# Reading a Basic Helical Surface with an Antibody Fv

A protein surface crowded with arginine and lysine poses a two-sided problem. The positive charges invite acidic partners, but the long side chains carrying them also offer greasy stems, and nonpolar residues sit between them. A binder has to supply negative charge in some places and nonpolar or aromatic surface in others, without confusing the two.

The target here is a transcription factor from a betaproteobacterium, and the sequence shown may be only one domain of it. The binder is an antibody Fv, its two chains called VH and VL. Structures and outcomes alike are computed, not measured: each effect was judged by how a structure prediction model scored the mutant's interface beside that of the best design so far, "the baseline". Whether any of these designs really binds is unknown.

Target sequence: MTSPLPFEAEAAAQAWGRRVAIARKTRRWTLRDLAAKAGIGPNTAVQVERGDPQVGLGNWLRVFWALDLLDEFSRASRLSGDSVDAELLAERLPQRVRR

Starting binder, VH and VL: VH: QVQLVQSGAEVQKPGASVKVSCKASGYDFTESEINWVRQATGQGLEWMGWMLQYNGKTGYAQKFQGRVTLTRNTSISTAYMELTSLRSEDTAVYYCATYDDDSEEGIDAFVYWGQGTLVTVSS VL: DIQLTQSPSSLSASVGDSVTITCRASQGIGYYLAWYQQRPGKVPEVLIYAISSLLSGVPSRFSGSGSGTDFTLTISSLQPEDVATYYCQKFNRDHSTFGQGTRLEIK

Predicted structure:
Amino acid sequence: MTSPLPFEAEAAAQAWGRRVAIARKTRRWTLRDLAAKAGIGPNTAVQVERGDPQVGLGNWLRVFWALDLLDEFSRASRLSGDSVDAELLAERLPQRVRR
Amino acid sequence: QVQLVQSGAEVQKPGASVKVSCKASGYDFTESEINWVRQATGQGLEWMGWMLQYNGKTGYAQKFQGRVTLTRNTSISTAYMELTSLRSEDTAVYYCATYDDDSEEGIDAFVYWGQGTLVTVSS
Amino acid sequence: DIQLTQSPSSLSASVGDSVTITCRASQGIGYYLAWYQQRPGKVPEVLIYAISSLLSGVPSRFSGSGSGTDFTLTISSLQPEDVATYYCQKFNRDHSTFGQGTRLEIK
């Protein structure tokens, strides 16, 4: 059994869930539409929108990808290996001069 | 329990405007979509448009494009429908209605309706 | 836009009869068809959504069927409280369309 998340972490998960719900509804998609487009089950899509932190990162990334939110997530995380933008962000790091 | 309560009856002259309110309770207004439907006396139901309450995005039936404007005040959980350039054929009962868009089992129909607002347009 | 045409426009039947109301769409509409009952002086109420799914609390004498462009509401064993106007609706999140209605009366 894992310890409860800190309040701020739970709040962050819920904020991302609301962001996902807003993006979906703006596209006029049902929860089943989101699930199909993200390649996840409908119940998992519900859990993501409710901000359930026990949903695995891979499923969160599938949802962000389906909603074209991956750039926003990638900017918040410089070095996500599952992010399309991770390689682009790495290319923007300055070259260091050694000596 | 979900409840939609509308403003009272209105009498207007041709060429005027009317603004009908729809106050929601019993659910999270900011995550809902409210649709508007009208019914002339002895006639059928006619869909007018929708608004997503959290960001104000709208869609309108072609018949009403340019004459109907939907707005909201989220701090008091109230949606508004304004219809301009009124004609006698706009005499009708105007309803707000909504559906559940937050569950896997979502019911694809307007389950909750306001009580209706009679708007009478007479010269 | 899609047009929904209901038949008949009105009908009169006796308590205990089975009645059928049809809704024809101008083109195929998938599964997003609903049926509403509006009793005199009341707001519309959902009976059926997704062609044939009965809303919780609606009597089992109501049933829906159909596909493509042709849809049917059936009321078996008609009761006095079924006096109402019935509407079909193509439910679409971007736009919706209602049929013109069918008025049902008891002889």

Residues are numbered sequentially along each chain, not by an antibody scheme. The target's site is largely helical, with R18, I22, R24 and K25 on one side, a loop at R28, W29 and T30, and then R32, P42, V46 and R50. In the starting model, VH E33 formed a salt bridge with target R28, VH D101 paired with R24 and VH D102 with K25.

## CDR-H2 and its neighbors

The first mutant carried VH W50Q + Y54L + S103N. W50 had packed against target R28 and Y54 against I22, while S103 only grazed L31. With these substitutions, the overall complex seemed far more loosely bound in the prediction, and the baseline stayed as it was. The model gave no dependable placement for the new side chains. One possible reason is the loss of aromatic surface at two positions, though the three changes cannot be separated.

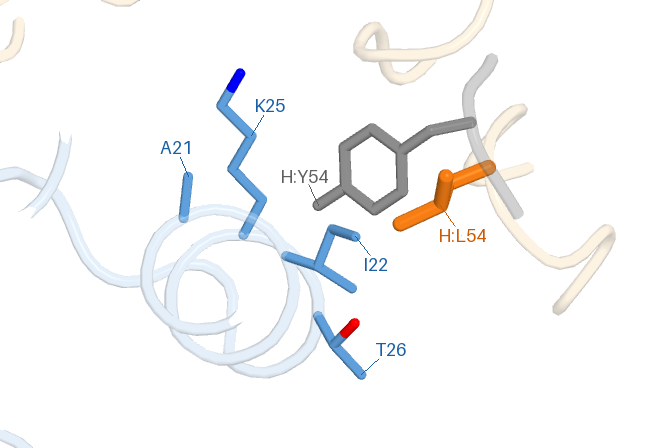
Close-up of VH Y54L, with the old side chain in gray, the new one in orange, and target residues A21, I22, K25 and T26 in blue. The close-ups each come from a single predicted structure, whose polar contacts are dashed; the text counts only contacts that most of the models share.

The next mutant was VH E33R + N55L. E33 had its salt bridge with target R28, and N55 a hydrogen bond to T26. With this pair, the binder may well bind the target far less avidly, by the model's estimate, so the baseline was kept. Again no reliable pose emerged. Placing an arginine opposite R28 probably brought repulsion where there had been attraction, but N55L may have contributed.

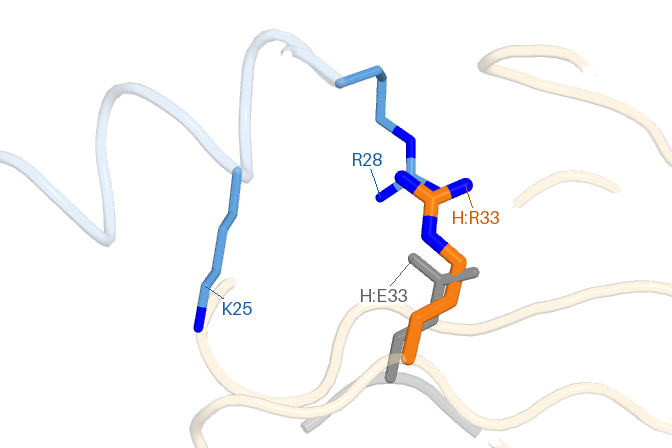
VH E33R laid onto the earlier design's pose, with target residues K25 and R28.

VH E33D + L52F + G106A followed. E33 still held R28, L52 packed on target K25, and G106 had no lasting contact. In this model, the triple substitution appeared to leave the binder far better at binding the target, and it became the new baseline. D33 kept the salt bridge, F52 covered both K25 and T26, and A106 packed on L31 while its backbone hydrogen-bonded to R32. The pose also shifted: D101 now paired with K25, the backbone of D102 reached R50, and D108 packed on T30, while the hydrogen bonds from N55 and K57 to T26 were lost. The added nonpolar contact probably helped, but the share of each change is unknown.

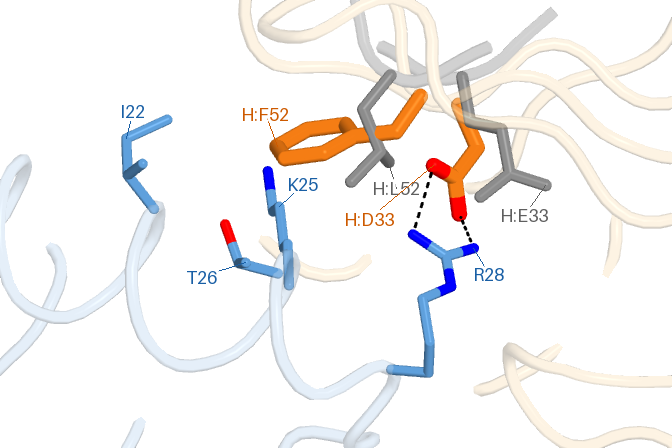
Close-up of VH L52F and E33D, with target residues I22, K25, T26 and R28.

## The acidic positions and the VL tyrosine

VH D33Y + D101W replaced two acids, one in a salt bridge with target R28 and the other with K25. The sequence containing both was predicted to bind the target far more loosely, and the baseline did not change. No trustworthy pose was available for either new ring. The likely reason is that two negative charges had been withdrawn from a positively charged surface.

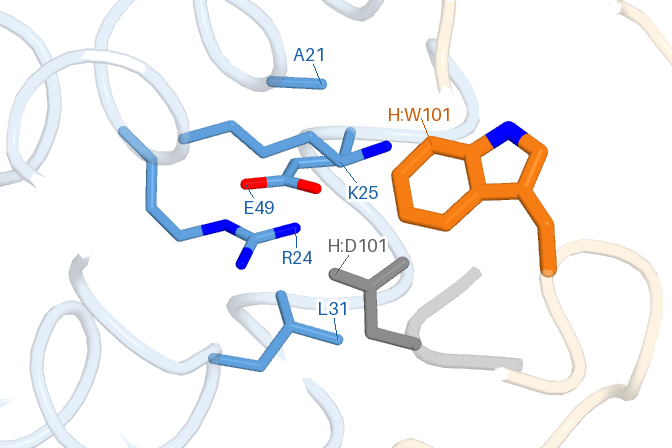
VH D101W laid onto the earlier design's pose, with target residues A21, R24, K25, L31 and E49.

The next mutant spanned both chains: VH Y54S + VL Y31D + VL S53N. VH Y54 packed on target I22. VL Y31 hydrogen-bonded to T30 and to D33, including the D33 backbone, and packed on R32; VL S53 made only slight contact with R32. Following these substitutions, predicted binding to the target was greatly reduced, and the baseline stood. VH S54 retained a trace of contact with I22, while VL D31 and N53 had no lasting contact. VL D94 gained a salt bridge with R28, but VH D101 lost its own with K25. An acid at VL 31 would probably be unwelcome near the target's D33, though the other two changes also came into play.

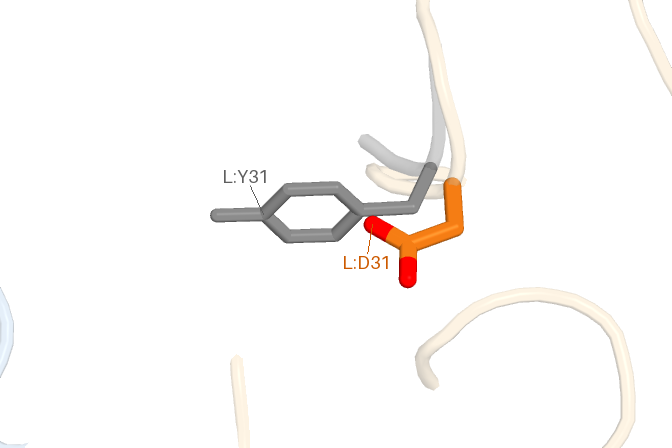
VL Y31D, with the old binder laid onto the new pose; no target residue lies close enough to be drawn.

VH D101Q + D102E tested the acidic stretch of CDR-H3. D101 formed a salt bridge with target K25, and the backbone of D102 hydrogen-bonded to R50. By the model's reckoning, the double mutant was a far weaker binder than the baseline, which therefore remained. Q101 still hydrogen-bonded to K25, and the backbone of E102 still reached R50. Q101 is neutral, so the lost charge pairing is a reasonable suspect, but such modest contact changes do not fully explain so large an effect.

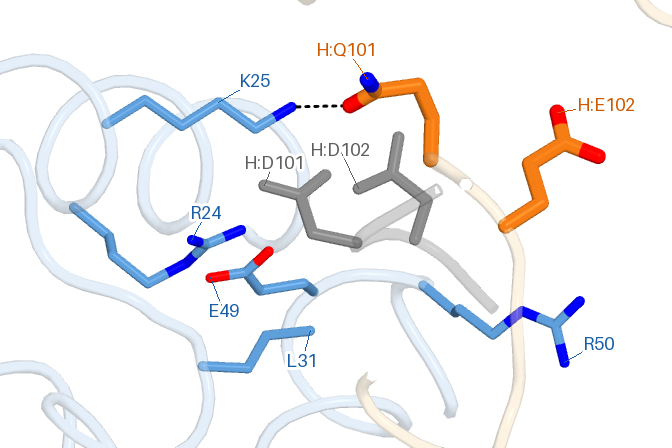
Close-up of VH D102E and D101Q, with target residues R24, K25, L31, E49 and R50.

## The VL arginine and the far end of CDR-H3

In VH E105Q + VL R93E, E105 had only brushed target R32. VL R93 lay among the like-charged R24, K25 and R28, yet it packed on K25, R28, W29 and T30, and its backbone hydrogen-bonded to R28. With this pair, the overall complex seemed far more loosely bound in the model, and the baseline was retained. No dependable pose was found. Charge alone would have favored glutamate at VL 93, so the contacts leave this result unexplained.

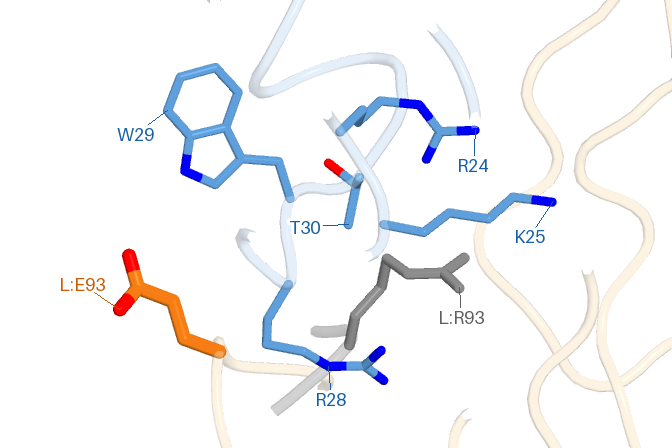
VL R93E laid onto the earlier design's pose, with target residues R24, K25, R28, W29 and T30.

VH E31D + F52L + A106V came next. E31 packed on target R18 and I22 and hydrogen-bonded to K25 through its backbone; F52 covered K25 and T26; A106 packed on L31. With all three, the binder may well bind the target far less avidly, the model suggested, and the baseline held. D31 kept only the backbone bond, L52 lost T26, and V106 gained contact with R32 and P42. VL Y31 also lost its hydrogen bonds to T30 and D33. Losing the aromatic ring at VH 52 is one plausible cause among several.

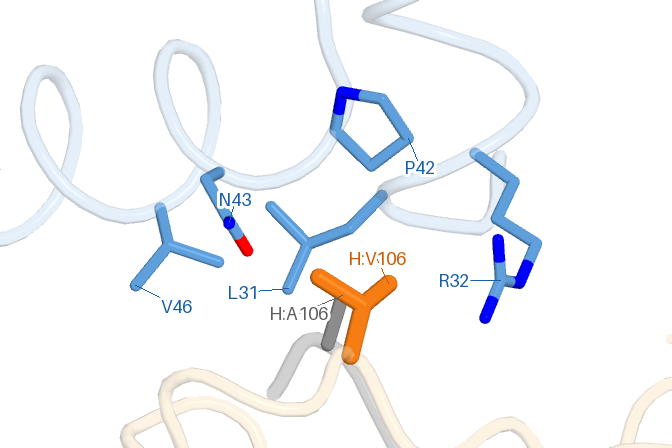
Close-up of VH A106V, with target residues L31, R32, P42, N43 and V46.

VH A106Y + VL A50Y then enlarged two alanines, VH A106 resting on target L31 and VL A50 on R32. In this model, the pair appeared to leave the binder about as good as before at binding the target, and the baseline was not replaced. VH Y106 packed on R32, P42, N43 and V46 and hydrogen-bonded to N43, while VL Y50 stayed on R32. VL Y32 gained a hydrogen bond to T30, but VL Y31 lost contacts with T30, R32 and the backbone of D33. The gains and losses may simply have offset each other.

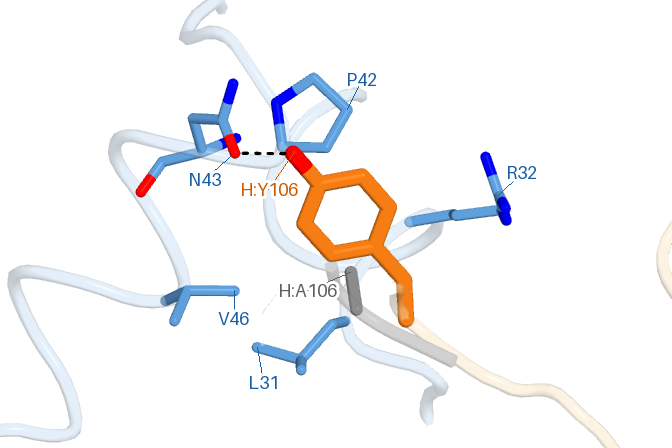
Close-up of VH A106Y, with target residues L31, R32, P42, N43 and V46.

VH K57N + E104L followed. K57 had no lasting contact, and E104 made only passing contact with target N43, V46 and R50. The sequence containing both was predicted to bind the target more tightly, and it became the baseline. L104 packed on R32, P42, N43 and V46, while N57 just reached T26. D101 changed partners, losing its salt bridge with K25 and forming a backbone hydrogen bond to R24. A nonpolar leucine plausibly suits P42 and V46 better than a charged glutamate, although K57N may have played a part.

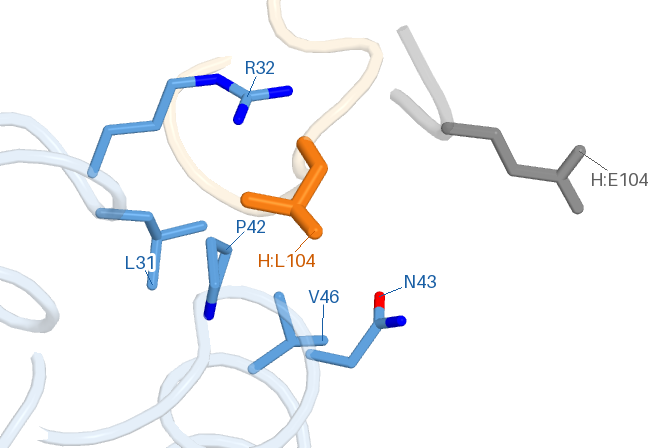
VH E104L, with the old binder laid onto the new pose and target residues L31, R32, P42, N43 and V46.

## CDR-H2 over K25 and I22

VH F52K + D108K introduced two lysines. F52 packed on target K25 and T26, while D108 had no steady contact in this baseline. Following the change, predicted binding to the target was greatly reduced, and the baseline stayed in place. The model offered no firm pose. Added positive charge facing an already positive surface is the likely problem.

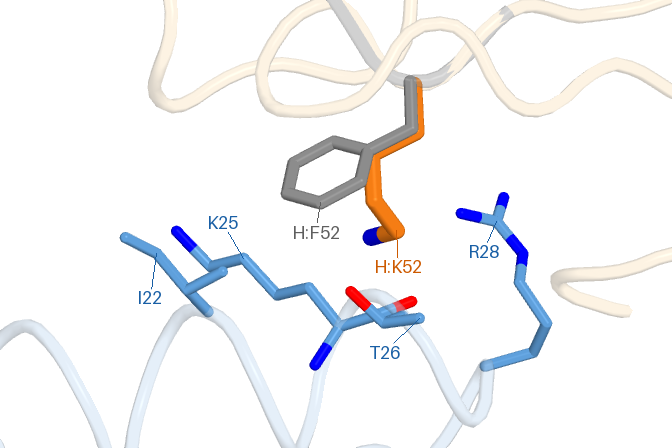
VH F52K laid onto the earlier design's pose, with target residues I22, K25, T26 and R28.

The next mutant was VH D33E + VH D101G + VL R93N. VH D33 formed its salt bridge with target R28; VH D101 bonded to R24 through both side chain and backbone and packed on K25; VL R93 packed on R28 and T30, with a backbone hydrogen bond to R28. By the model's reckoning, this variant was a far weaker binder than the baseline, which was left unchanged. Its pose could not be trusted. D33E conserved charge but D101G removed it, so the missing acid opposite R24 may be part of the reason.

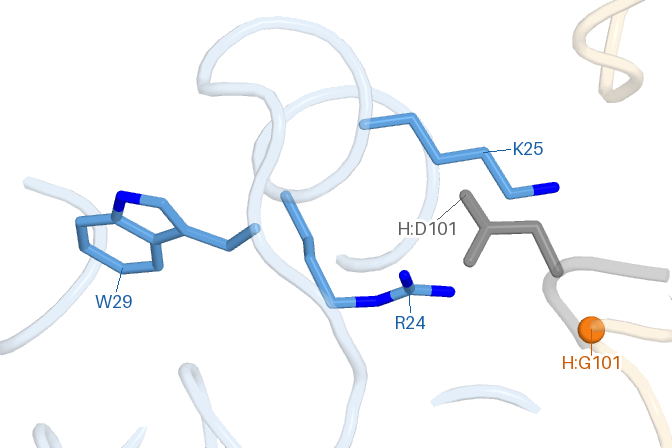
Close-up of VH D101G, with target residues R24, K25 and W29.

VH Y54K + L104D put charge at two packing positions: Y54 had covered target I22, and L104 had covered R32, P42, N43 and V46. With these substitutions, the overall complex seemed far more loosely bound by prediction, and the baseline survived. No settled pose was obtained. Charged groups are probably poor substitutes for packing surface beside I22, P42 and V46.

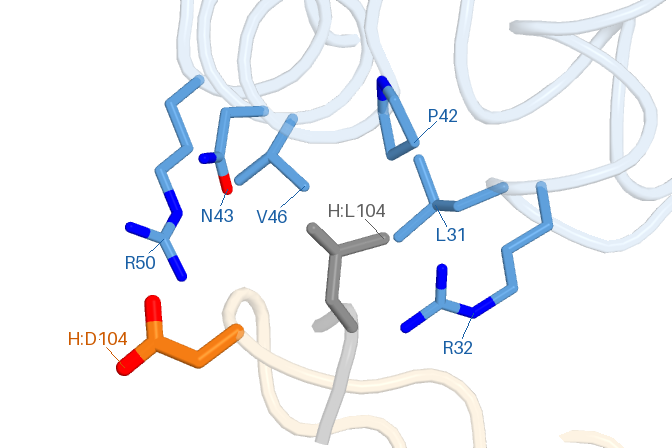
VH L104D laid onto the earlier design's pose, with target residues L31, R32, P42, N43, V46 and R50.

VH F52I + Y54G removed both aromatic rings, the first from target K25 and T26, the second from I22. With this pair, the binder may well bind the target far less avidly, according to the model, so the baseline carried on. I52 touched K25 but not T26, and G54 scarcely met I22. E31 gained a salt bridge with K25, and N55 packed on I22. These gains evidently did not make up for the lost aromatic surface, if that was indeed the cause.

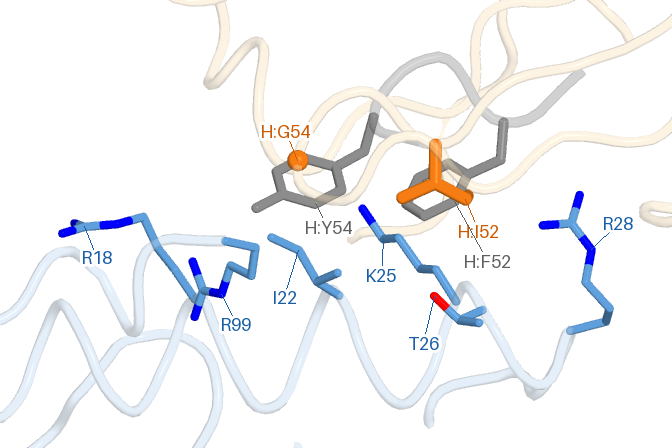
Close-up of VH F52I and Y54G, with target residues R18, I22, K25, T26, R28 and R99.

VH F52D + S103T placed an acid where F52 had packed on target K25 and T26; S103 had only grazed L31. In this model, the pair appeared to leave the binder far worse at binding the target, and the baseline was kept. No reliable pose resulted. An acid near K25 sounds attractive, so the outcome hints that position 52 needs nonpolar surface more than charge.

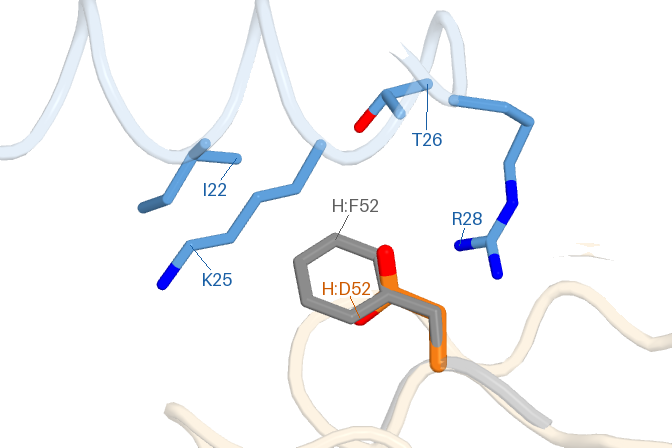
VH F52D laid onto the earlier design's pose, with target residues I22, K25, T26 and R28.

## CDR-H1 beside R18

VH E31D + VL F91D came next. VH E31 packed on target R18, formed a salt bridge with it, and hydrogen-bonded to K25 through its backbone. VL F91 had no lasting contact. The sequence containing both was predicted to bind the target more tightly, and it became the baseline. VH D31 kept all of those contacts and added packing on I22, while VL D91 still touched nothing steadily. The pose shifted too: VH D101 exchanged R24 for a salt bridge with K25, the backbone of D102 returned to R50, and L104 packed on R50. The shorter acid evidently suited R18, but the contacts do not reveal what VL F91D contributed.

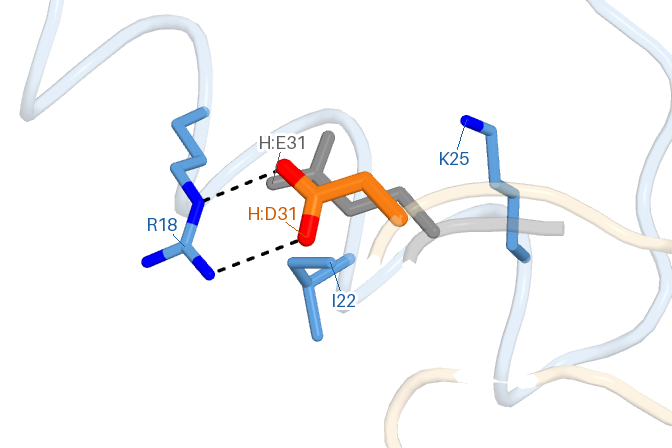
Close-up of VH E31D, with target residues R18, I22 and K25.

VH D31W + D102E + A106G altered three positions. D31 held target R18 as just described, the backbone of D102 bonded to R50, and A106 packed on L31. Following these substitutions, predicted binding to the target was reduced, and the baseline remained. W31 still packed on R18 and I22 and kept the backbone bond to K25, but the salt bridge was gone. E102 held its backbone bond, and G106 made only faint contacts. Losing the charge pairing with R18 is a likely contributor.

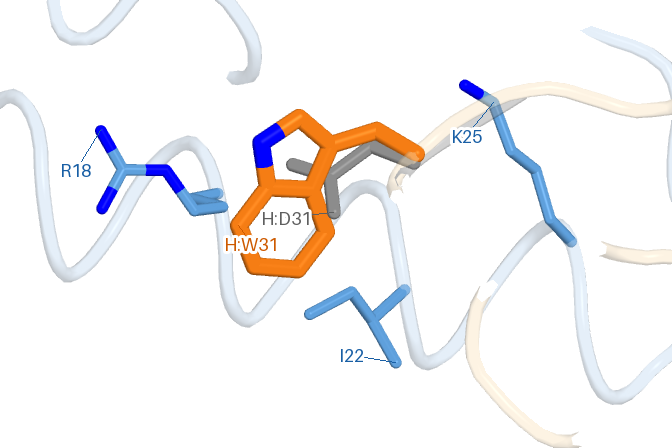
Close-up of VH D31W, with target residues R18, I22 and K25.

The overall best was therefore the mutant that introduced VH E31D + VL F91D on top of the earlier gains. It was predicted to be a far stronger binder than the starting design.

Final binder, VH and VL: VH: QVQLVQSGAEVQKPGASVKVSCKASGYDFTDSDINWVRQATGQGLEWMGWMFQYNGNTGYAQKFQGRVTLTRNTSISTAYMELTSLRSEDTAVYYCATYDDDSLEAIDAFVYWGQGTLVTVSS VL: DIQLTQSPSSLSASVGDSVTITCRASQGIGYYLAWYQQRPGKVPEVLIYAISSLLSGVPSRFSGSGSGTDFTLTISSLQPEDVATYYCQKDNRDHSTFGQGTRLEIK

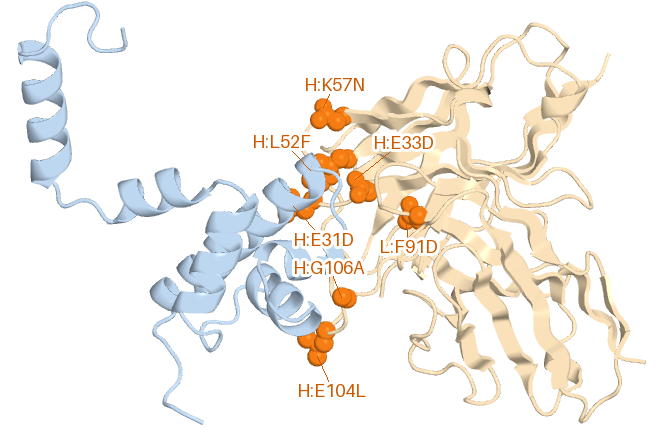
The whole final complex, with the target in pale blue, the binder in pale orange, and the side chains that differ from the start as orange spheres.

## What this target wants from a binder

The predictions favor acids at VH 31, 33 and 101, where they pair with target R18, R28 and K25 or R24. At VH 33, arginine and tyrosine both appeared in much weaker mutants; at VH 101, so did tryptophan, glutamine and glycine. Aspartate at VH 31 looked good in one combination and sat in a poor one elsewhere, so its benefit may depend on its neighbors.

Between those acids, the predictions favor aromatic rings: phenylalanine at VH 52 over K25 and T26, and tyrosine at VH 54 over I22. Leucine, isoleucine, lysine and aspartate at 52, and leucine, serine, lysine and glycine at 54, all came with large predicted losses, always alongside other changes. VH W50, over R28, was tested only once, in company.

At VH 104 a nonpolar leucine appears to suit the P42 and V46 region, and aspartate does not. VH 106 seems to accept alanine, with tyrosine about equal in its one test; valine and glycine appeared only in weaker mutants. On VL, Y31 and R93 are best left alone, though the case for each rests on combined changes, and charge does not explain R93.

What to avoid, then, is added positive charge facing the basic helices, and charge of either sign where the interface needs packing surface. Matching charge to charge is only half of the design problem here; the other half is knowing where a ring or a leucine should go instead.